# Nanobody variants against an Ensifer response regulator

Target, a response regulator from Ensifer (possibly one domain of it): MFVTEGRSVLVLEDEPIIALDLEELLAEAGFEIVQVFSACADAAAWLEANTPQLGILDPRVRDGFCTSIAQTLLERSVPFIVYSGQAPAPDDETSSVFSKGIFLTKPCRPDILLNAIATETLRTG

Starting nanobody: EVQLVESGGGTVQPGGSLRLSCEVSGTISDILFVGWDRQAPGKQRELVATIFIDKYTVYADSVKGRFAISRDKDKNTVYLEMNNLKPEDTAVYYCDVVRAGGRKRPLVRSWGQGTQVTVSS

The predicted pose of the binder on its target:
Amino acid sequence: MFVTEGRSVLVLEDEPIIALDLEELLAEAGFEIVQVFSACADAAAWLEANTPQLGILDPRVRDGFCTSIAQTLLERSVPFIVYSGQAPAPDDETSSVFSKGIFLTKPCRPDILLNAIATETLRTG
Amino acid sequence: EVQLVESGGGTVQPGGSLRLSCEVSGTISDILFVGWDRQAPGKQRELVATIFIDKYTVYADSVKGRFAISRDKDKNTVYLEMNNLKPEDTAVYYCDVVRAGGRKRPLVRSWGQGTQVTVSS
Repeated sequence: MFVTEGRSVLVLEDEPIIALDLEELLAEAGFEIVQVFSACADAAAWLEANTPQLGILDPRVRDGFCTSIAQTLLERSVPFIVYSGQAPAPDDETSSVFSKGIFLTKPCRPDILLNAIATETLRTG
Repeated sequence: EVQLVESGGGTVQPGGSLRLSCEVSGTISDILFVGWDRQAPGKQRELVATIFIDKYTVYADSVKGRFAISRDKDKNTVYLEMNNLKPEDTAVYYCDVVRAGGRKRPLVRSWGQGTQVTVSS
């Protein structure tokens, strides 16, 4: 497995239709590599050798709450969007890490997602 | 490395129009998106408009319907057409580019020196 050369996105999403819609939108927006994972463990393994330019994270997927993924992205200064079907969890440490990204309720229109991407990269750049 | 040269700023009356240009040169193959920010005196820099490749455009609410971003691929130039200008649009406007970077700096942002837009009331 390999280091991407640019324009990559890490996606944490375990709903297959939502993941497909995200892949199509992100590819059309210019992200050449869209790495979709439905489990935190698989995303963590990928991050051992790779760093994406952007994350789109459902905070909770098949194997639980992916706080470590969000923390890794923060440590590497990778912007991320929290893309969730649920209101943010009641607050604790988990909510603190995810609060560093822009929160969007899924599903949302493509222009709302792209606006969030542009906004989040401005904040970290 | 990327170099950005903005032009087209100036002074106009309220209701007037201006067209800003940003010539982009250097290594352009890793560009993710291009856009315009602005900074008014005493205010924080704010996003105005962004174009992802040449398909999707995004605008700040305050400029929707009045401003249009576009790209000329042949000239590597990004334009911001500003119509129905208002005194609150007075600011320095910056072209900016976000590129894919390396492992330690996954996004690299560059922007130019800025061009002044003044809308006199």

The site is largely helical, combining a hydrophobic surface (L25, A29, L114, I117, A118, L122) with polar residues such as E28 and T121. Neighbouring loops contribute R7, F31, Q53 and P79. Numbering runs sequentially along each chain rather than following an antibody scheme.

All structures and binding outcomes here are computed, not measured. Each variant is made from, and compared with, the best design so far, called the baseline. Replacements are always in the binder.

## 1. F52T and R103V

Together, F52T and R103V amount to a large predicted loss for binding. In the baseline, F52 of CDR2 rests against target A29, L114 and I117. R103 of CDR3 hydrogen-bonds to the backbone of target A49 but lies near the like-charged target R76. The variant has no reliable pose. Threonine would cover less hydrophobic surface and valine cannot make a side-chain hydrogen bond, so either could contribute.

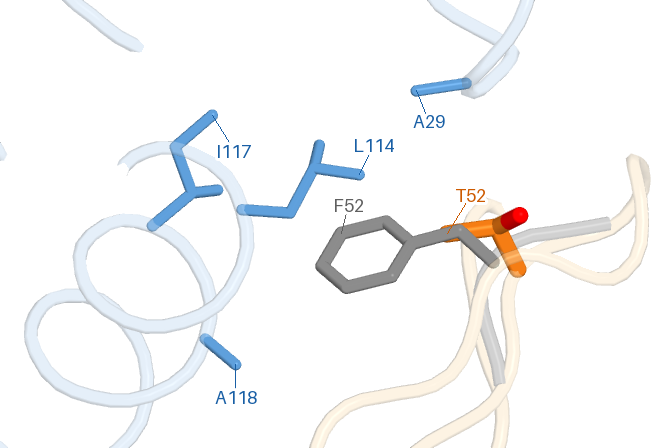
F52T overlaid on the baseline pose near target A29, L114, I117 and A118, with the old side chain gray, the new one orange and target residues blue. These views use one predicted model apiece and draw its polar contacts as dashes; some don't hold up in repeat predictions, and the text doesn't count them.

## 2. R103Y and R109L

R103Y with R109L makes the nanobody a much weaker predicted binder. The pair removes two CDR3 arginines, one bonded to target A49 and the other lying against target L122 and G125. The variant cannot be placed with confidence, so any benefit from removing the charge near target R76 remains hidden.

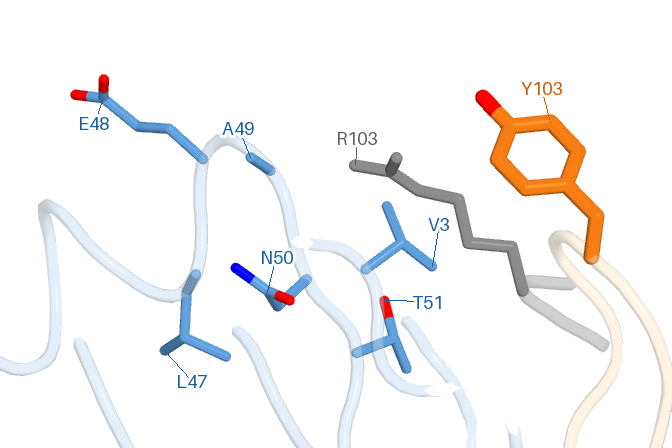
R103Y overlaid on the baseline pose near target E48, A49 and N50.

## 3. L32Y

L32Y is computed to weaken binding. L32 of CDR1 sits against target R7 and F31. The tyrosine's own contacts are uncertain, but its long, rigid side chain may fit poorly in a space that accommodates leucine.

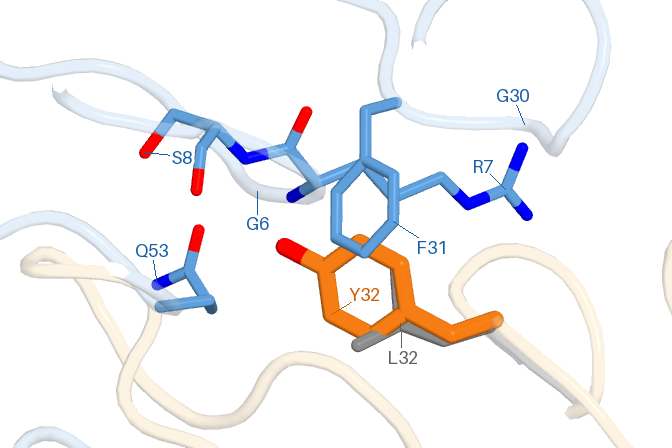
L32Y overlaid on the baseline pose near target R7 and F31.

## 4. F33P and F52D

Predicted affinity following F33P and F52D turns out far lower. Binder F33 covers target A118 and T121, beside the patch occupied by F52. Both rings are lost, and no dependable pose emerges. Proline could distort the backbone, while aspartate would bring a charge onto a nonpolar surface.

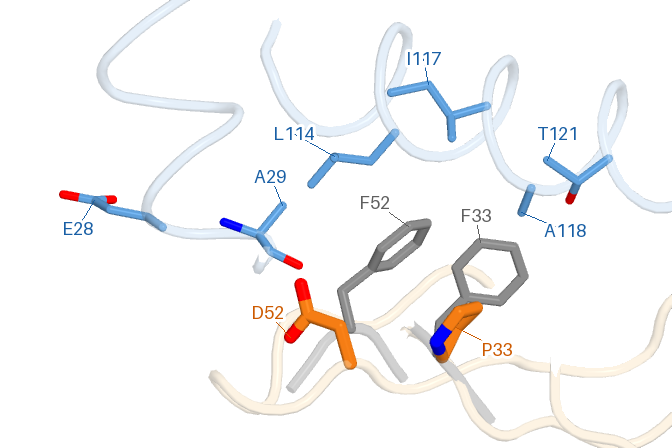
F33P and F52D overlaid on the baseline pose near target A29, L114, A118 and T121.

## 5. S29G and L32G

The computed verdict on S29G with L32G is reduced binding. Binder S29 hydrogen-bonds to target R7 through its backbone, which glycine could in principle still do. The pose is uncertain, but the pair removes the leucine that meets target R7 and F31 and may also loosen CDR1.

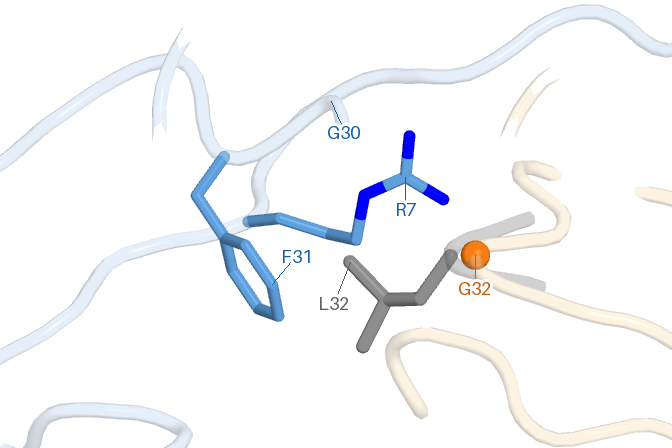
L32G with target R7, G30 and F31.

## 6. D30N and F52Y

D30N with F52Y represents a predicted loss for binding. D30 of CDR1 only grazes target R7, although its charge may complement the arginine. Tyrosine keeps the ring at binder position 52 but adds a hydroxyl near a hydrophobic patch. Without a trustworthy pose, the cause is unresolved.

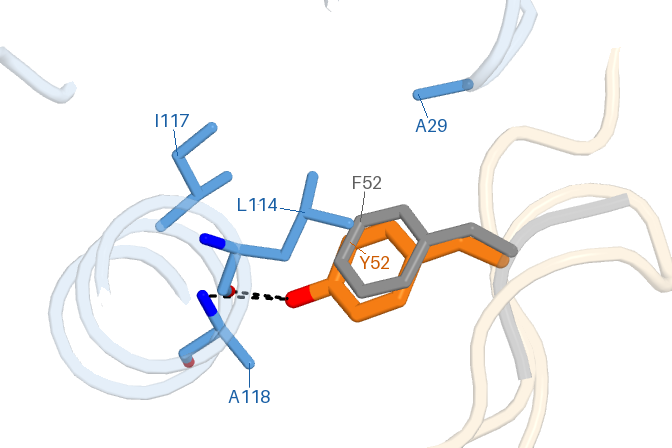
F52Y with target A29, L114, I117 and A118.

## 7. L32E and L107N

L32E and L107N make the nanobody bind much worse in the prediction. L32 contacts target R7 and F31, and L107 of CDR3 lies on target Q53, P79 and T121. Glutamate might seem a natural partner for R7, but no convincing pose supports that pairing. Making both leucines polar probably sacrifices nonpolar contact.

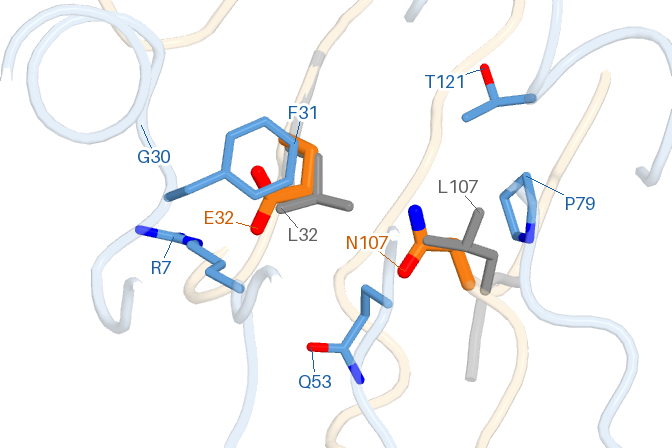
L32E and L107N overlaid on the baseline pose near target R7, F31, Q53 and P79.

## 8. L32V

L32V is predicted to weaken binding. Valine remains hydrophobic but has one carbon fewer, and may fall short of target R7 and F31, though its placement is uncertain. Together with L32Y, this suggests a narrow size preference.

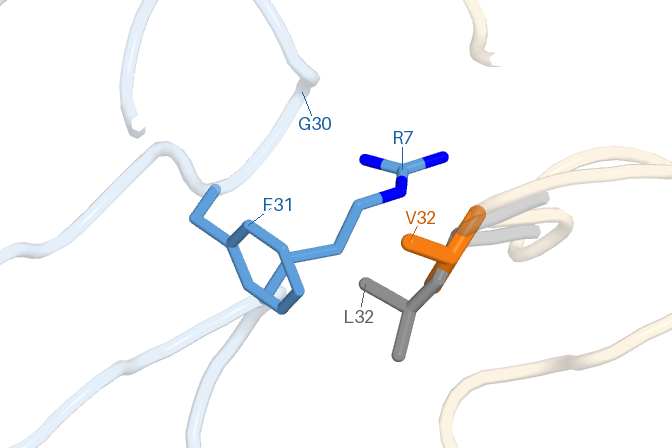
L32V with target R7, G30 and F31.

## 9. I53G and R103P

Modelled affinity following I53G and R103P turns out higher. I53 of CDR2 makes only marginal contact with target A29 and G30, whereas G53 forms a backbone-to-backbone hydrogen bond with A29. P103 gives up the bond to target A49 and merely brushes target R76, removing the like-charge pairing. Binder framework residue L47 also gains contact with target T119.

A closer CDR2 approach and less repulsion are both plausible causes, and this variant cannot separate them. Both replacements enter the baseline.

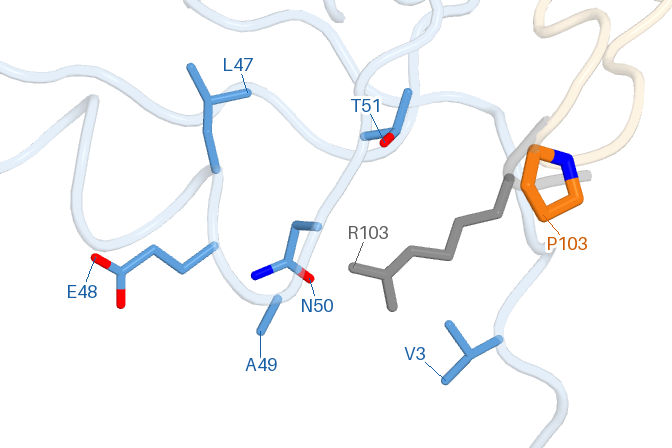
R103P with target E48, A49 and N50.

## 10. F33M and V58N

The predicted verdict on F33M with V58N is sharply reduced binding. F33 covers target A118 and T121, and V58 of CDR2 touches target D111, L114 and N115. The variant yields no credible pose. A flexible chain replacing the ring, or an amide beside target L114, could each weaken the packing.

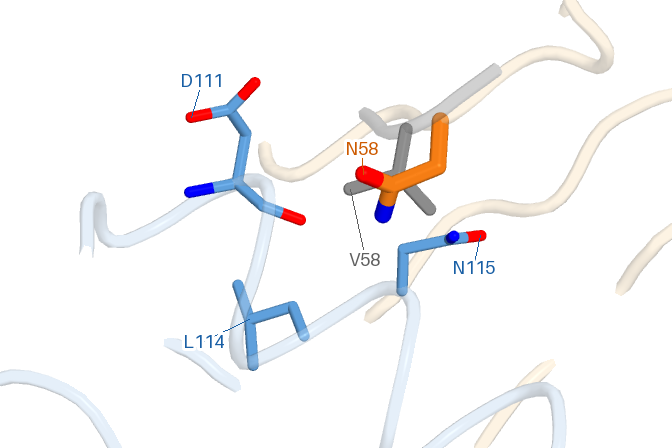
V58N with target D111, L114 and N115.

## 11. F33W

F33W makes essentially no difference to predicted binding. Tryptophan keeps the contacts with target A118 and T121 and extends to target F31 and I117. The larger ring is tolerated, but the contacts do not explain why its extra reach brings no benefit. The baseline retains F33.

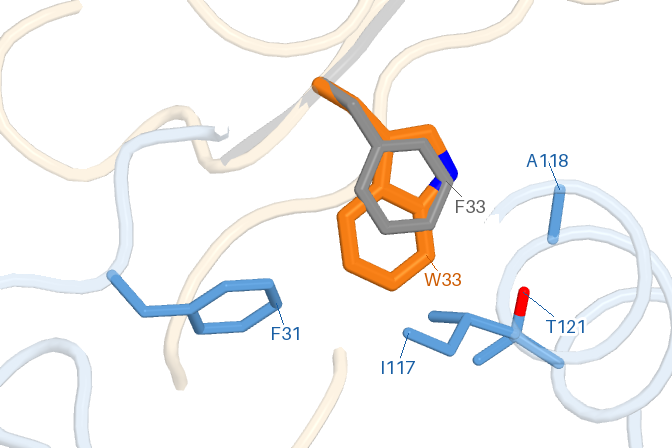
F33W with target F31, I117, A118 and T121.

## 12. F52I

F52I leaves the nanobody a far poorer predicted binder. F52 now contacts target A29, L114, I117 and A118, whereas the isoleucine variant has no reliable placement. Because this replacement is made alone, it suggests that hydrophobicity is insufficient here and that the size or flat shape of the ring matters.

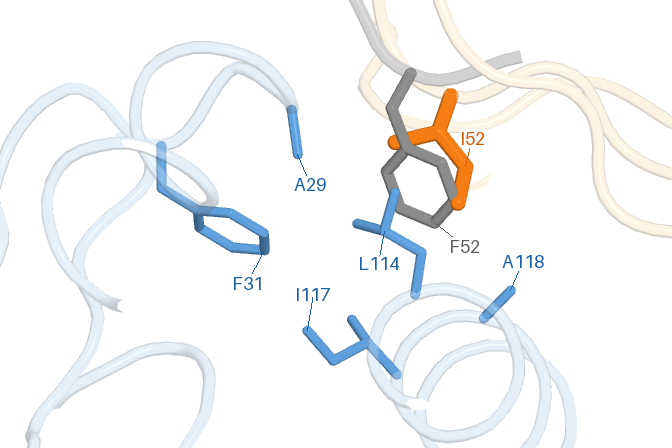
F52I with target A29, L114, I117 and A118.

## 13. Y56W

Y56W is computed to strengthen binding. Y56 of CDR2 lies against target L25, E28, A29 and L114 and hydrogen-bonds to E28. W56 trades the A29 contact for one with target P110 and keeps the rest, including a hydrogen bond to E28. The broader indole probably covers this surface better while still offering a donor to the glutamate. W56 joins the baseline.

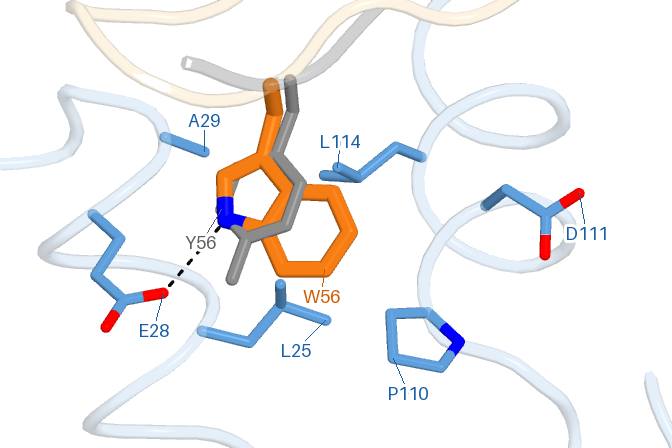
Y56W with target L25, E28, P110 and L114.

## 14. F52M and L107N

Predicted affinity following F52M and L107N turns out much lower. Methionine replaces the ring lying on target A29, L114, I117 and A118, and asparagine replaces the leucine on target Q53, P79 and T121. The pose is unresolved. The outcome fits a preference for phenylalanine at position 52, but L107N could also account for it.

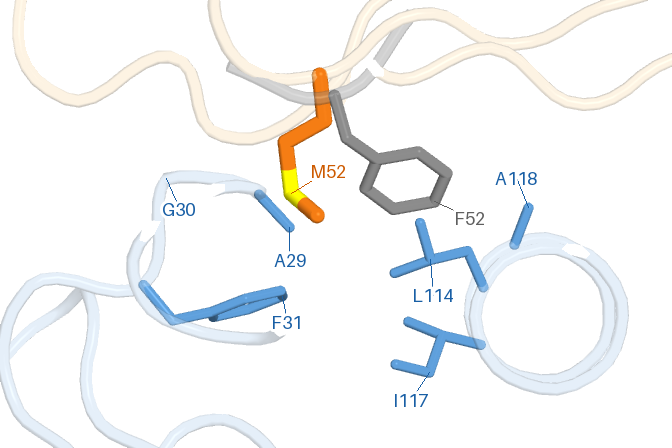
F52M overlaid on the baseline pose near target A29, L114, I117 and A118.

## 15. D30N and G53L

The modelled verdict on D30N with G53L is greatly reduced binding. Binder residue 30 shifts from grazing target R7 to contacting target E5. L53 touches target R7, A29, G30 and F31, but the backbone hydrogen bond to A29 disappears.

Binder L47 also loses target T119, and the salt bridges from binder K55 and K64 to target E28 and D111, respectively, are gone. The leucine may wedge CDR2 out of position, although D30N could share responsibility.

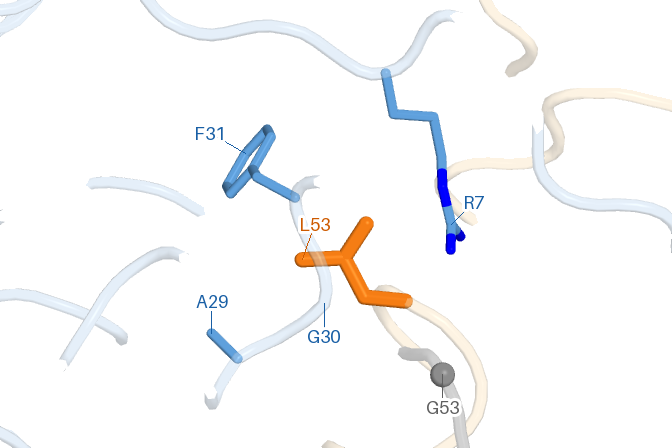
G53L with target R7, A29, G30 and F31, with the old binder overlaid on the new pose.

## 16. L32I and A100P

L32I with A100P is a predicted gain for binding. In this baseline L32 touches only target R7, and I32 restores contact with target F31. In CDR3, A100 touches target G6, whereas P100 lies against target R7 and Q53. Isoleucine keeps leucine's size in a different shape, and proline may stiffen the loop. Neither is tested alone, and both are retained.

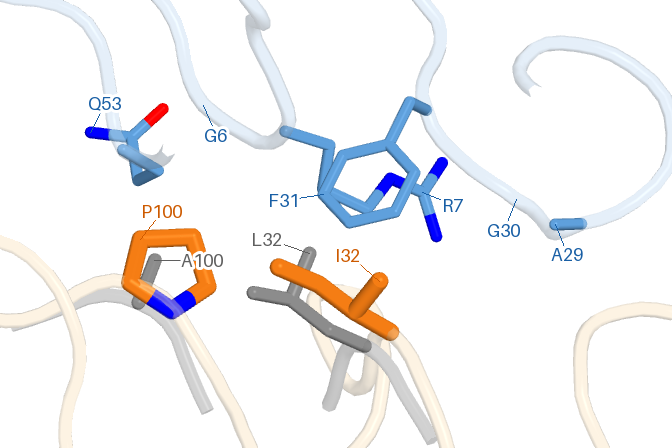
L32I and A100P with target G6, R7, F31 and Q53.

## Final design and target preferences

The best design carries L32I, I53G, Y56W, A100P and R103P. It is predicted to bind far better than the starting nanobody, with moderate confidence in the modelled interface.

Final sequence: EVQLVESGGGTVQPGGSLRLSCEVSGTISDIIFVGWDRQAPGKQRELVATIFGDKWTVYADSVKGRFAISRDKDKNTVYLEMNNLKPEDTAVYYCDVVRPGGPKRPLVRSWGQGTQVTVSS

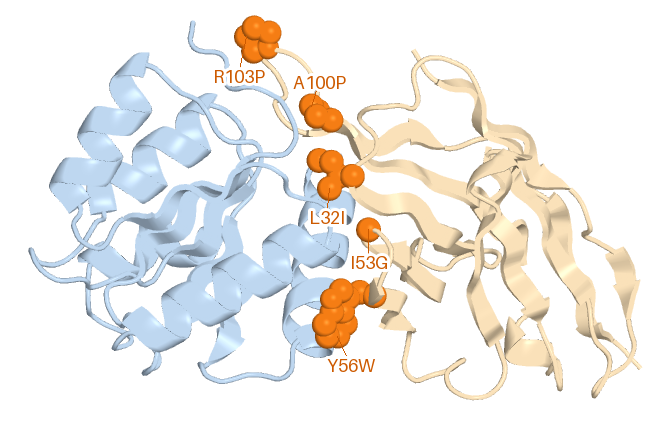
The final complex, with the target pale blue, the binder pale orange and side chains that differ from the start as orange spheres.

The predictions favor aromatic coverage of the target's hydrophobic helical surface. Phenylalanine is preferred at binder position 52, against target A29, L114 and A118: every variant replacing it fares worse, although only F52I is isolated. Position 56 favors tryptophan, which combines broad packing with a hydrogen bond to target E28. Position 33 accepts phenylalanine or tryptophan over target A118 and T121.

Around this core, the evidence comes mostly from paired replacements. The predictions favor leucine or isoleucine at binder position 32 beside target R7 and F31, glycine at 53 for backbone contact with target A29, and prolines at 100 and 103. They also support keeping binder V58 and L107 nonpolar. In the final model, binder K55 forms a salt bridge with target E28, and binder R109 hydrogen-bonds to target A118 and T121.

The computed outcomes argue against losing the ring at position 52 or changing the side-chain size at 32. More tentatively, they disfavor bulk at 53, polar replacements at hydrophobic contacts and positive charge near target R76. Touching more target residues does not by itself improve predicted binding.